Q: The target is a DUF3850 domain-containing protein from Flavobacteriales.

Target sequence: MRVHELKVKQPFYDDLYFQKKSFEVRLNDRNYKKGDILHLKEFPKENFEKQTGLFREVIYILEGGEYGIKKDYVVLGLKKIEIK

Starting minibinder: GPYTFSKEEAEELLIILAILIKMLDEDSDDAIQDAADTYNKLAFDAVDQLDSDGKAVLDMIAEALEDAKSGKISKDELKDKLRALIRLVKAGIQ

Structure prediction before any mutation:
């Protein structure tokens, strides 16, 4: 399991925060796997490095090459981390 | 005295603790070091948003990680300590 830090611009950061958006479309340069964690940080943002950000678990991976999605991209399906 | 946390502080701490436990569940010789490296980054991002009780929890996580890195406690003992901190944080939510 890996934690991937990613920059997210507005309005997508707020859409993820409020759970209006539960996916990410990314260049597949990180070898994403189910169970990995995305650490999503708003960018640009003052004091970018110090923000808490959002954490989401990768629960689904759609590889590109279909539906008009470029071959070198992935769609990552996300959920909030459950704290038991 | 009891530790207390706002809902926002508790969520930050509980997410950090949950991520560290998930990393320690990996069957890897490097799991403790990877968890410690991840902790340092997550704590750096979070610390200025925490009150003194929240910072104390971060310090307790750091101490447990250092104890595991030095071999003073096992990986299973480390996970048990982190689970105890989850209970402490949950009990203090205001």
């Amino acid at each position: 399991m890996r934690v991937h830090e990613l920059k997210v611009k507005q309005p997508f950061y707020d859409d993820l925060y409020f759970q209006k958006k539960s996916f990410e479309v990314r260049l597949n340069d990180r070898n994403y796997k189910k169970g990995d964690i995305l650490h999503l940080k708003e960018f640009p943002k003052e004091n970018f490095e110090k923000q808490t950000g959002l954490f989401r678990e990768v629960i689904y991976i759609l590889e590109g090459g279909e539906y008009g999605i470029k071959k070198d991209y992935v769609v990552l399906g996300l959920k909030k981390i459950e704290i038991k | 005295g009891p530790y207390t946390f706002s809902k926002e502080e508790a969520e930050e701490l509980l997410i950090i603790l949950a991520i560290l436990i998930k990393m320690l569940d990996e069957d890897s010789d490097d799991a403790i070091q990877d968890a410690a490296d991840t902790y340092n980054k997550l704590a750096f991002d979070a610390v200025d948003q925490l009150d003194s009780d929240g910072k104390a929890v971060l310090d307790m996580i750091a101490e447990a990680l250092e104890d595991a890195k030095s071999g003073k406690i096992s990986k299973d003992e480390l996970k048990d300590k982190l689970r105890a901190l989850i209970r402490l944080v949950k009990a203090g939510i205001q």

A: All structures and binding outcomes here are computed by a model, and none is measured in an assay.

Q: The first candidate is E12K+F44H. Binder Glu12 hydrogen-bonds to and rests on target Thr52, while binder Phe44 lies against target Lys50 and hydrogen-bonds to it through its own backbone. What happens?

A: Predicted binding is unchanged. Lys12 still rests on Thr52 without the hydrogen bond, His44 only grazes Lys50, and binder Ile15 gains contact with target Ile81. The lost bonds seem dispensable, or their loss is offset. The starting sequence remains the working design.

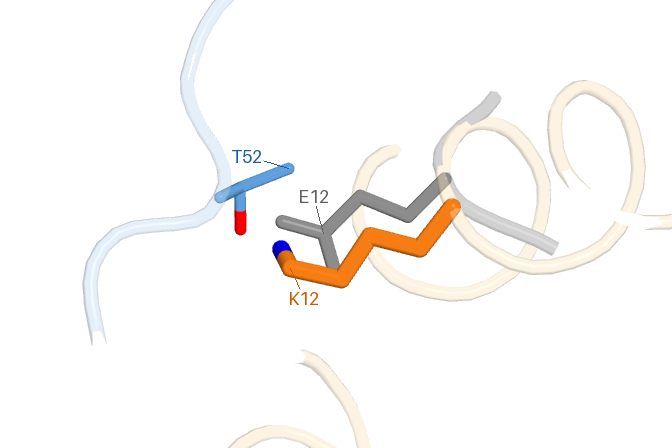
E12K beside target Thr52, with the old side chain gray, the new one orange and target residues blue. These views use one predicted model apiece and draw its polar contacts as dashes; the discussion ignores those that don't recur across predictions.

Q: What about F44Y alone, at that same contact with target Lys50?

A: The model sees no real difference, so Phe44 stays. Tyrosine keeps both the packing and the backbone bond, and its hydroxyl finds no partner.

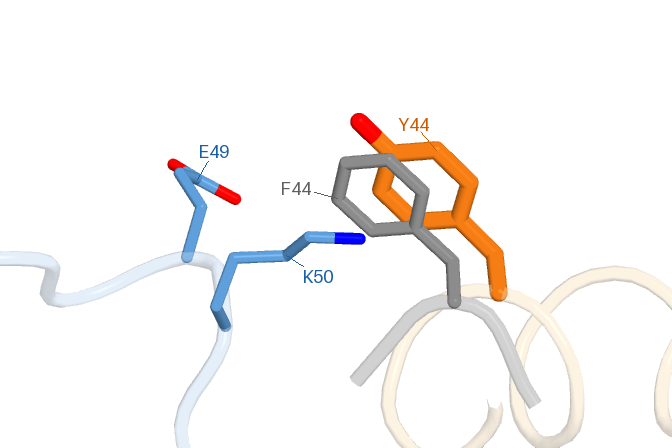
F44Y with target Glu49 and Lys50.

Q: Binder Asp45, in helix 2, forms a salt bridge with target Lys41 but sits near the like-charged target Glu5. How does D45L fare?

A: It is expected to bind about as well, and is not kept. Leucine merely brushes the target, and binder Gln49 loses a hydrogen bond. Removing an attraction and a repulsion together may roughly cancel out.

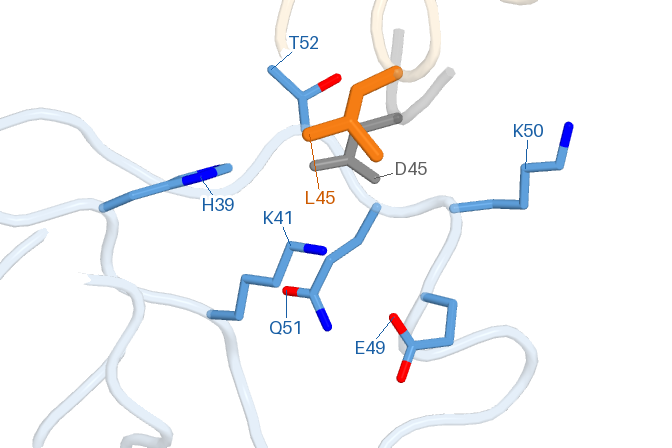
D45L among target His39, Lys41 and Glu49 through Thr52.

Q: L42S changes a helix 2 leucine that packs against target Phe55. What follows?

A: A predicted loss, so Leu42 stays. Serine makes no lasting contact, binder Ile19 loses target Ile81, and binder Phe44 loses target Lys50. A small polar residue probably leaves the aromatic ring poorly covered, loosening the neighbors too.

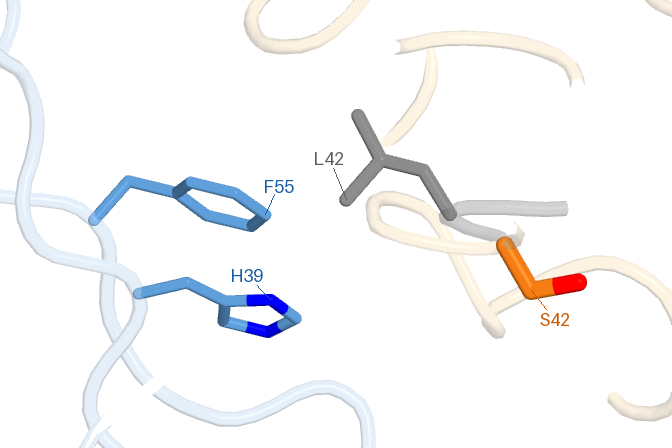
L42S with target His39 and Phe55.

Q: Next is E26K+K41N. Binder Glu26, in a loop, lies against target Met1 and hydrogen-bonds to its backbone. Binder Lys41 has no steady partner.

A: Predicted binding is reduced, and the pair is dropped. The model cannot place this binder reliably. Lysine cannot accept a hydrogen bond as glutamate does, which may matter, but neither mutation can be blamed separately.

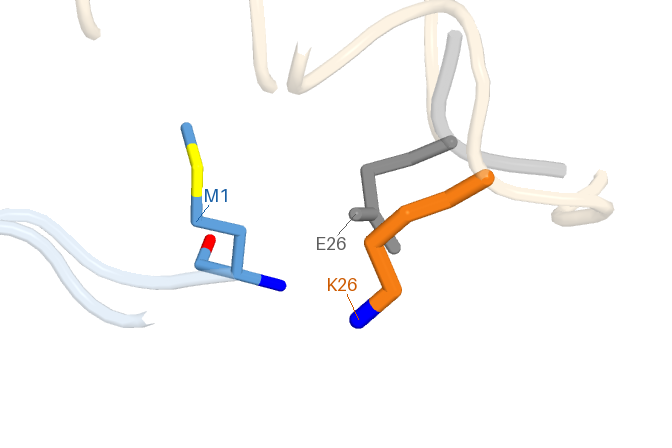
E26K beside target Met1.

Q: Binder Lys22, in helix 1, lies across target Met1, Gly35 and Ile37. What does K22V do?

A: This candidate is predicted to bind far more weakly and is discarded. No dependable pose emerges. Valine plausibly lacks both the reach to span this patch and a charge to complement nearby target Glu57.

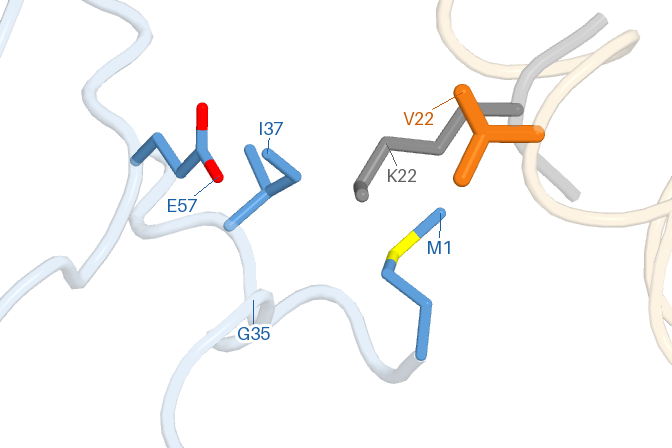
K22V with target Met1, Gly35, Ile37 and Glu57.

Q: And Q49V, where the binder's glutamine hydrogen-bonds to the backbone of target Lys50?

A: Predicted binding holds level, and Gln49 stays. Valine gives up the bond and only skims target Thr52, suggesting that the bond contributes little.

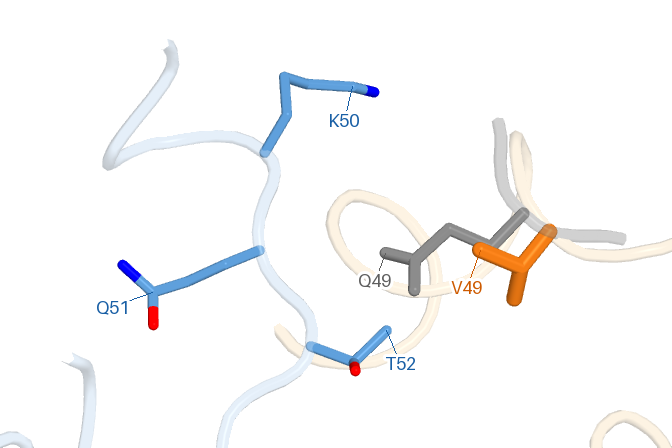
Q49V with target Lys50, Gln51 and Thr52.

Q: E12P replaces the helix 1 glutamate that bonds to and rests on target Thr52. How does it compare?

A: Predicted binding is improved, and this becomes the working design. Proline makes only faint contact with Thr52, so the contacts do not explain the gain. Its rigid ring might favorably shape the early part of the helix.

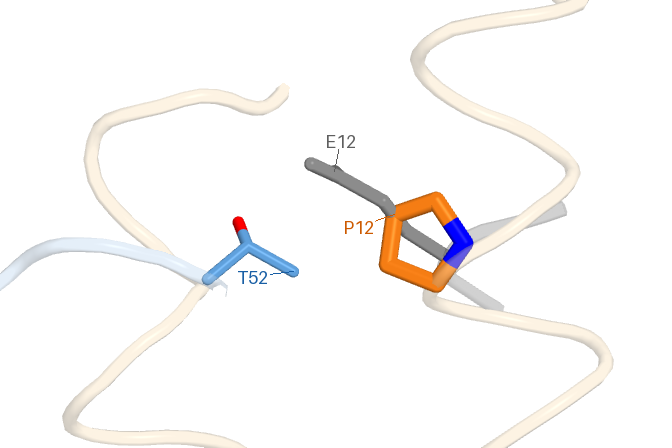
E12P beside target Thr52.

Q: Now K22R+K90R. In the working design, binder Lys22 touches target Met1 and Gly35 and forms a salt bridge with target Glu57. Binder Lys90, in helix 4, hardly reaches target Ile83 and Lys84.

A: The pair is expected to make a stronger binder, and both mutations are carried forward. Arg22 keeps Met1 and the salt bridge, adding a hydrogen bond to the backbone of target Glu82. Arg90 packs against Ile83 and bonds to the backbones of Ile83 and Lys84. Arginine's several hydrogen-bond donors likely suit the exposed carbonyls at the target's tail, though the credit cannot be divided.

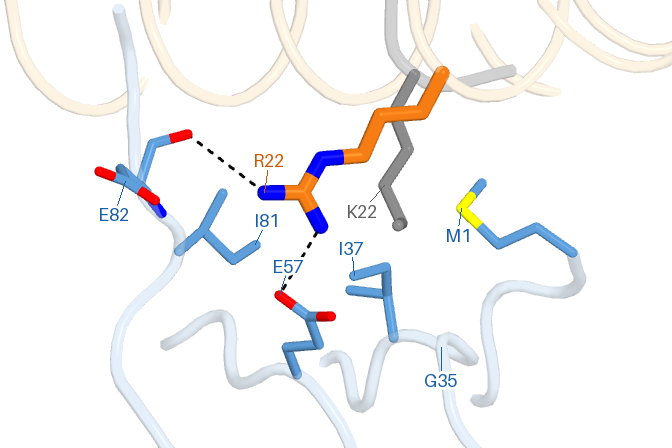
K22R with target Met1, Gly35, Ile37, Glu57, Ile81 and Glu82.

Q: R22Y+I86E alters that arginine, with its links to target Met1, Glu57 and Glu82, and a helix 4 isoleucine that grazes target Ile83 and Lys84. What is the result?

A: A large predicted loss, and neither is kept. The binder's placement becomes uncertain. Tyrosine cannot form the salt bridge, and glutamate puts a charge beside hydrophobic Ile83. Either or both could be responsible.

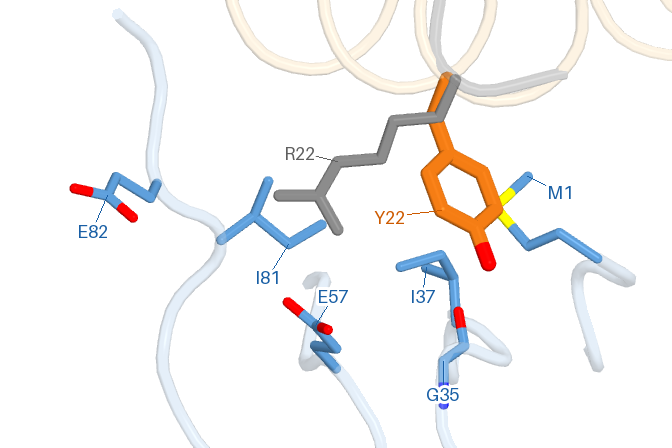
R22Y laid onto the earlier design's pose, with target Met1, Ile37, Glu57 and Glu82.

Q: Binder Asp76, in helix 4, has no steady target contact. Does D76K matter?

A: Predicted binding is unchanged, and Asp76 stays. Lysine makes no contact either, so the charge reversal is presumably too distant to count.

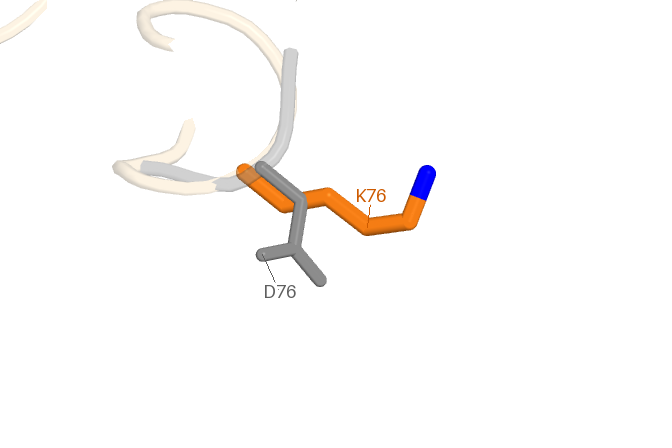
D76K, with no target residue close enough to draw.

Q: Binder Leu14, in helix 1, packs against target Ile83. What about L14V?

A: It is predicted to bind about as tightly and is set aside. Valine still reaches Ile83, and binder Leu42 picks up target His39. A smaller hydrophobic residue apparently suffices.

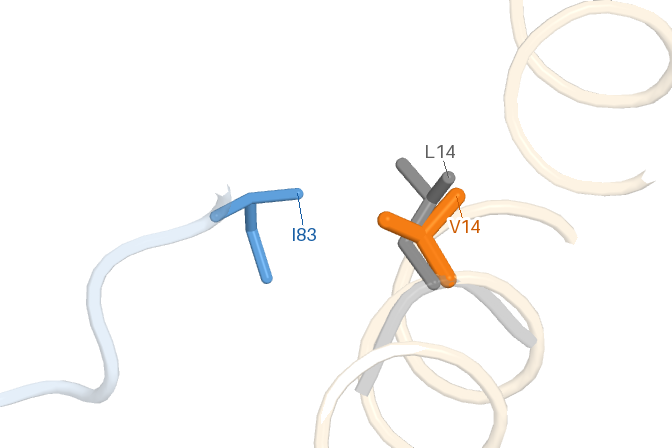
L14V beside target Ile83.

Q: L42M+R90E changes the leucine on target Phe55 and the arginine bonded to the backbones of target Ile83 and Lys84. How does that go?

A: Predicted binding is sharply reduced, so both are dropped. Met42 still covers Phe55, but Glu90 loses both bonds, and binder Ile19 loses target Ile81. Glutamate cannot donate hydrogen bonds to carbonyls, making it the likelier cause, although the two mutations are not separated.

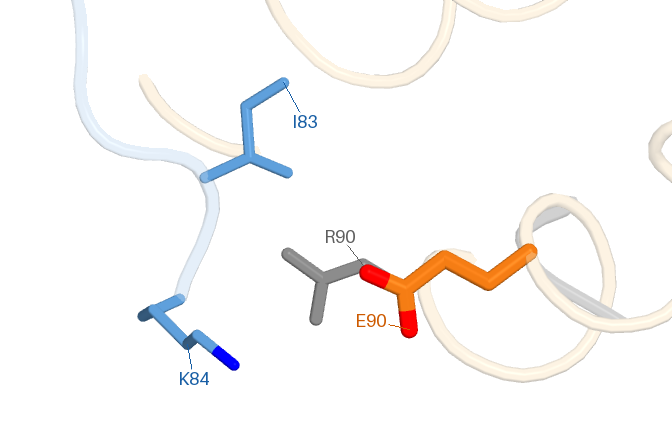
R90E with target Ile83 and Lys84.

Q: What does R22M do on its own, given the arginine's contacts with target Met1, Glu57 and Glu82?

A: It gives what is expected to be a weaker binder, and Arg22 stays. Methionine retains the packing on Met1 but neither polar link, suggesting that length alone is not enough.

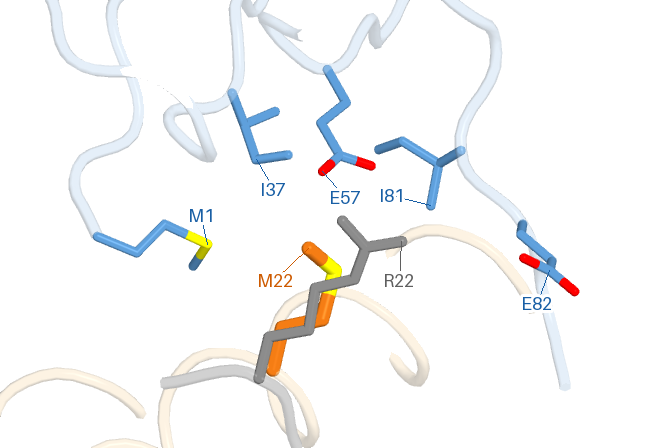
R22M with target Met1, Ile37, Glu57, Ile81 and Glu82.

Q: Binder Ile86 only lightly touches target Ile83 and Lys84. What comes of I86W?

A: The candidate is predicted to bind much more weakly and is not adopted. Tryptophan packs against both residues, but binder Arg90 loses its packing and hydrogen bond with Ile83. The large ring probably crowds out a more useful interaction.

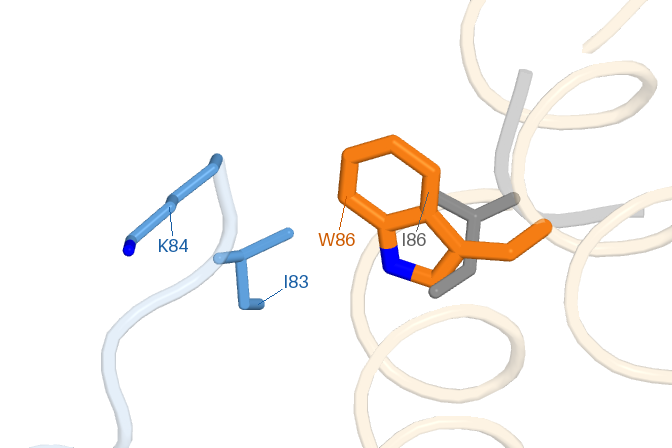
I86W with target Ile83 and Lys84.

Q: Next is K41R+F44W. Binder Lys41 now forms a salt bridge with target Glu5, and binder Phe44 still packs on and bonds to target Lys50.

A: There is no predicted gain or loss, and the working design stands. Arginine keeps the salt bridge, and tryptophan keeps both Lys50 contacts. Each seems to do its predecessor's job.

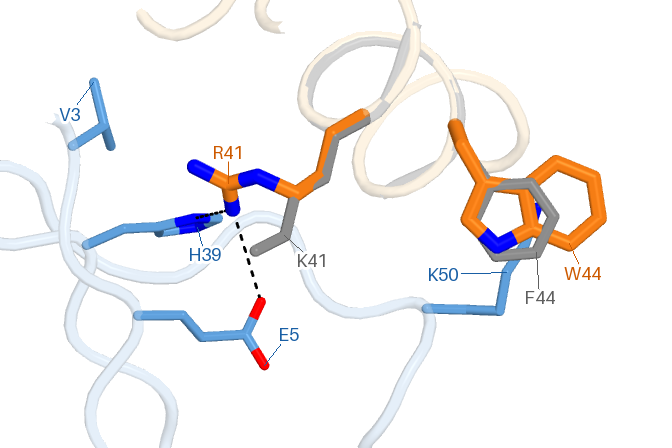
K41R+F44W with target Val3, Glu5, His39 and Lys50.

Q: How does L14F fare in place of the leucine against target Ile83?

A: Predicted binding falls steeply, so it is dropped. Phenylalanine still touches Ile83, but binder Arg90 loses its bond to that residue. Binder Pro12 and Asp45 also lose contact with target Thr52 and His39, respectively. The rigid ring may shift the whole binder.

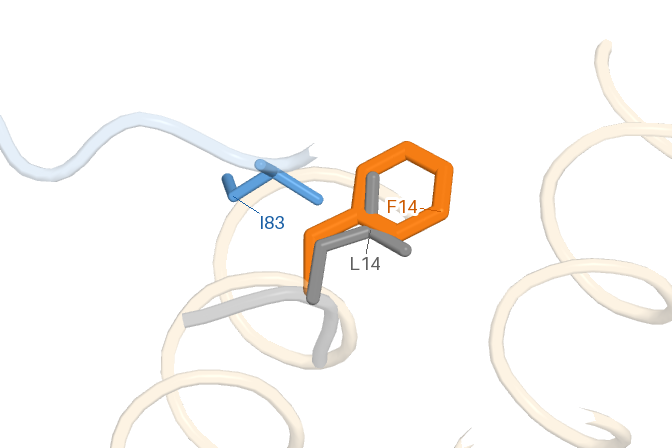
L14F beside target Ile83.

Q: And L14M, at that same contact with target Ile83?

A: It is predicted to bind more tightly and becomes the working design. Methionine stays on Ile83, joined by binder Ile15, while binder Arg90 loses its packing there but keeps its hydrogen bonds. Binder Leu42 reaches target His39, and binder Asp45 gains a backbone-to-backbone bond with target Gln51. A flexible, unbranched chain may let the helices settle more closely.

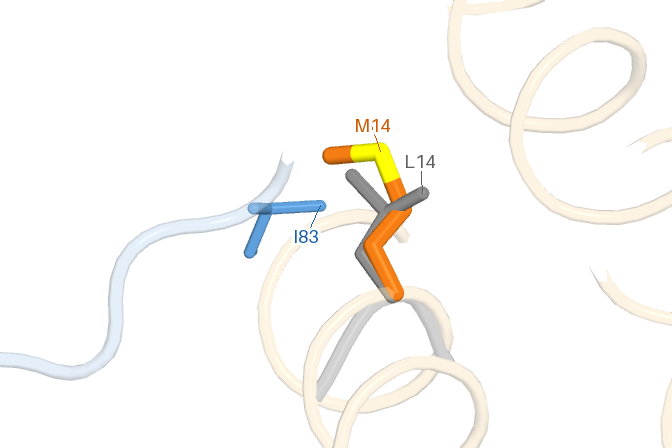
L14M beside target Ile83.

Q: R22Q puts glutamine in place of the arginine contacting target Met1, Glu57 and Glu82. What happens?

A: Predicted binding is reduced, and Arg22 stays. Only the Met1 packing survives. Glutamine is polar but shorter and neutral, which supports the inference that this site needs both reach and positive charge.

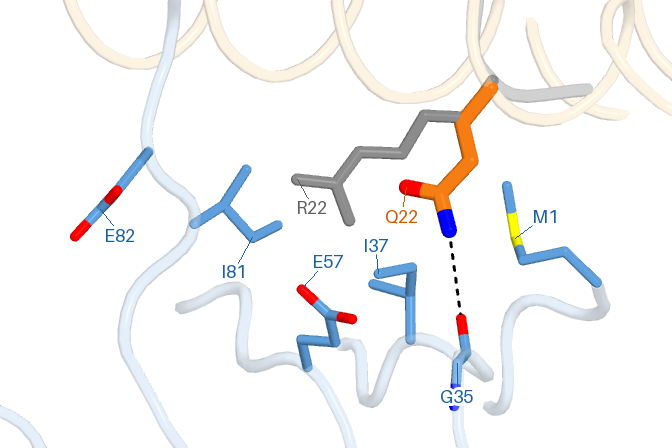
R22Q with target Met1, Gly35, Ile37, Glu57, Ile81 and Glu82.

Q: Which design is best overall?

A: The one carrying E12P+L14M+K22R+K90R. It is predicted to bind far more tightly than the start, with a confidently modelled interface.

Final sequence: GPYTFSKEEAEPLMIILAILIRMLDEDSDDAIQDAADTYNKLAFDAVDQLDSDGKAVLDMIAEALEDAKSGKISKDELKDKLRALIRLVRAGIQ

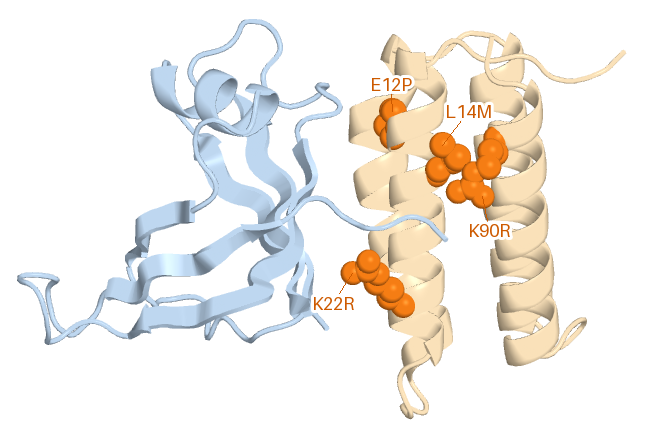
The final complex, with the target pale blue, the binder pale orange and the mutated side chains as orange spheres.

Q: What does this target want from a binder?

A: The predictions favor a hydrophobic center, with binder Ile15, Ile19 and Leu42 covering target Phe55 and its neighbors. Beside target Ile83, they favor flexible methionine at binder position 14, with leucine and valine tolerated, and a modest side chain such as isoleucine at 86.

Around that center, they favor a long, positive side chain at binder position 22 to pair with target Glu57. The best design has arginine both there and at 90, bonding to the backbone of target residues 82 to 84. Proline is favored at binder position 12, for unclear reasons, while 44, 45, 49 and 76 tolerate the changes tried.

The predictions argue against neutral residues at binder position 22, serine at 42, and bulky rings at 14 or 86. Reversing the charge at 26 or 90, or adding an acid at 86, also looks risky, though each appears only alongside another mutation.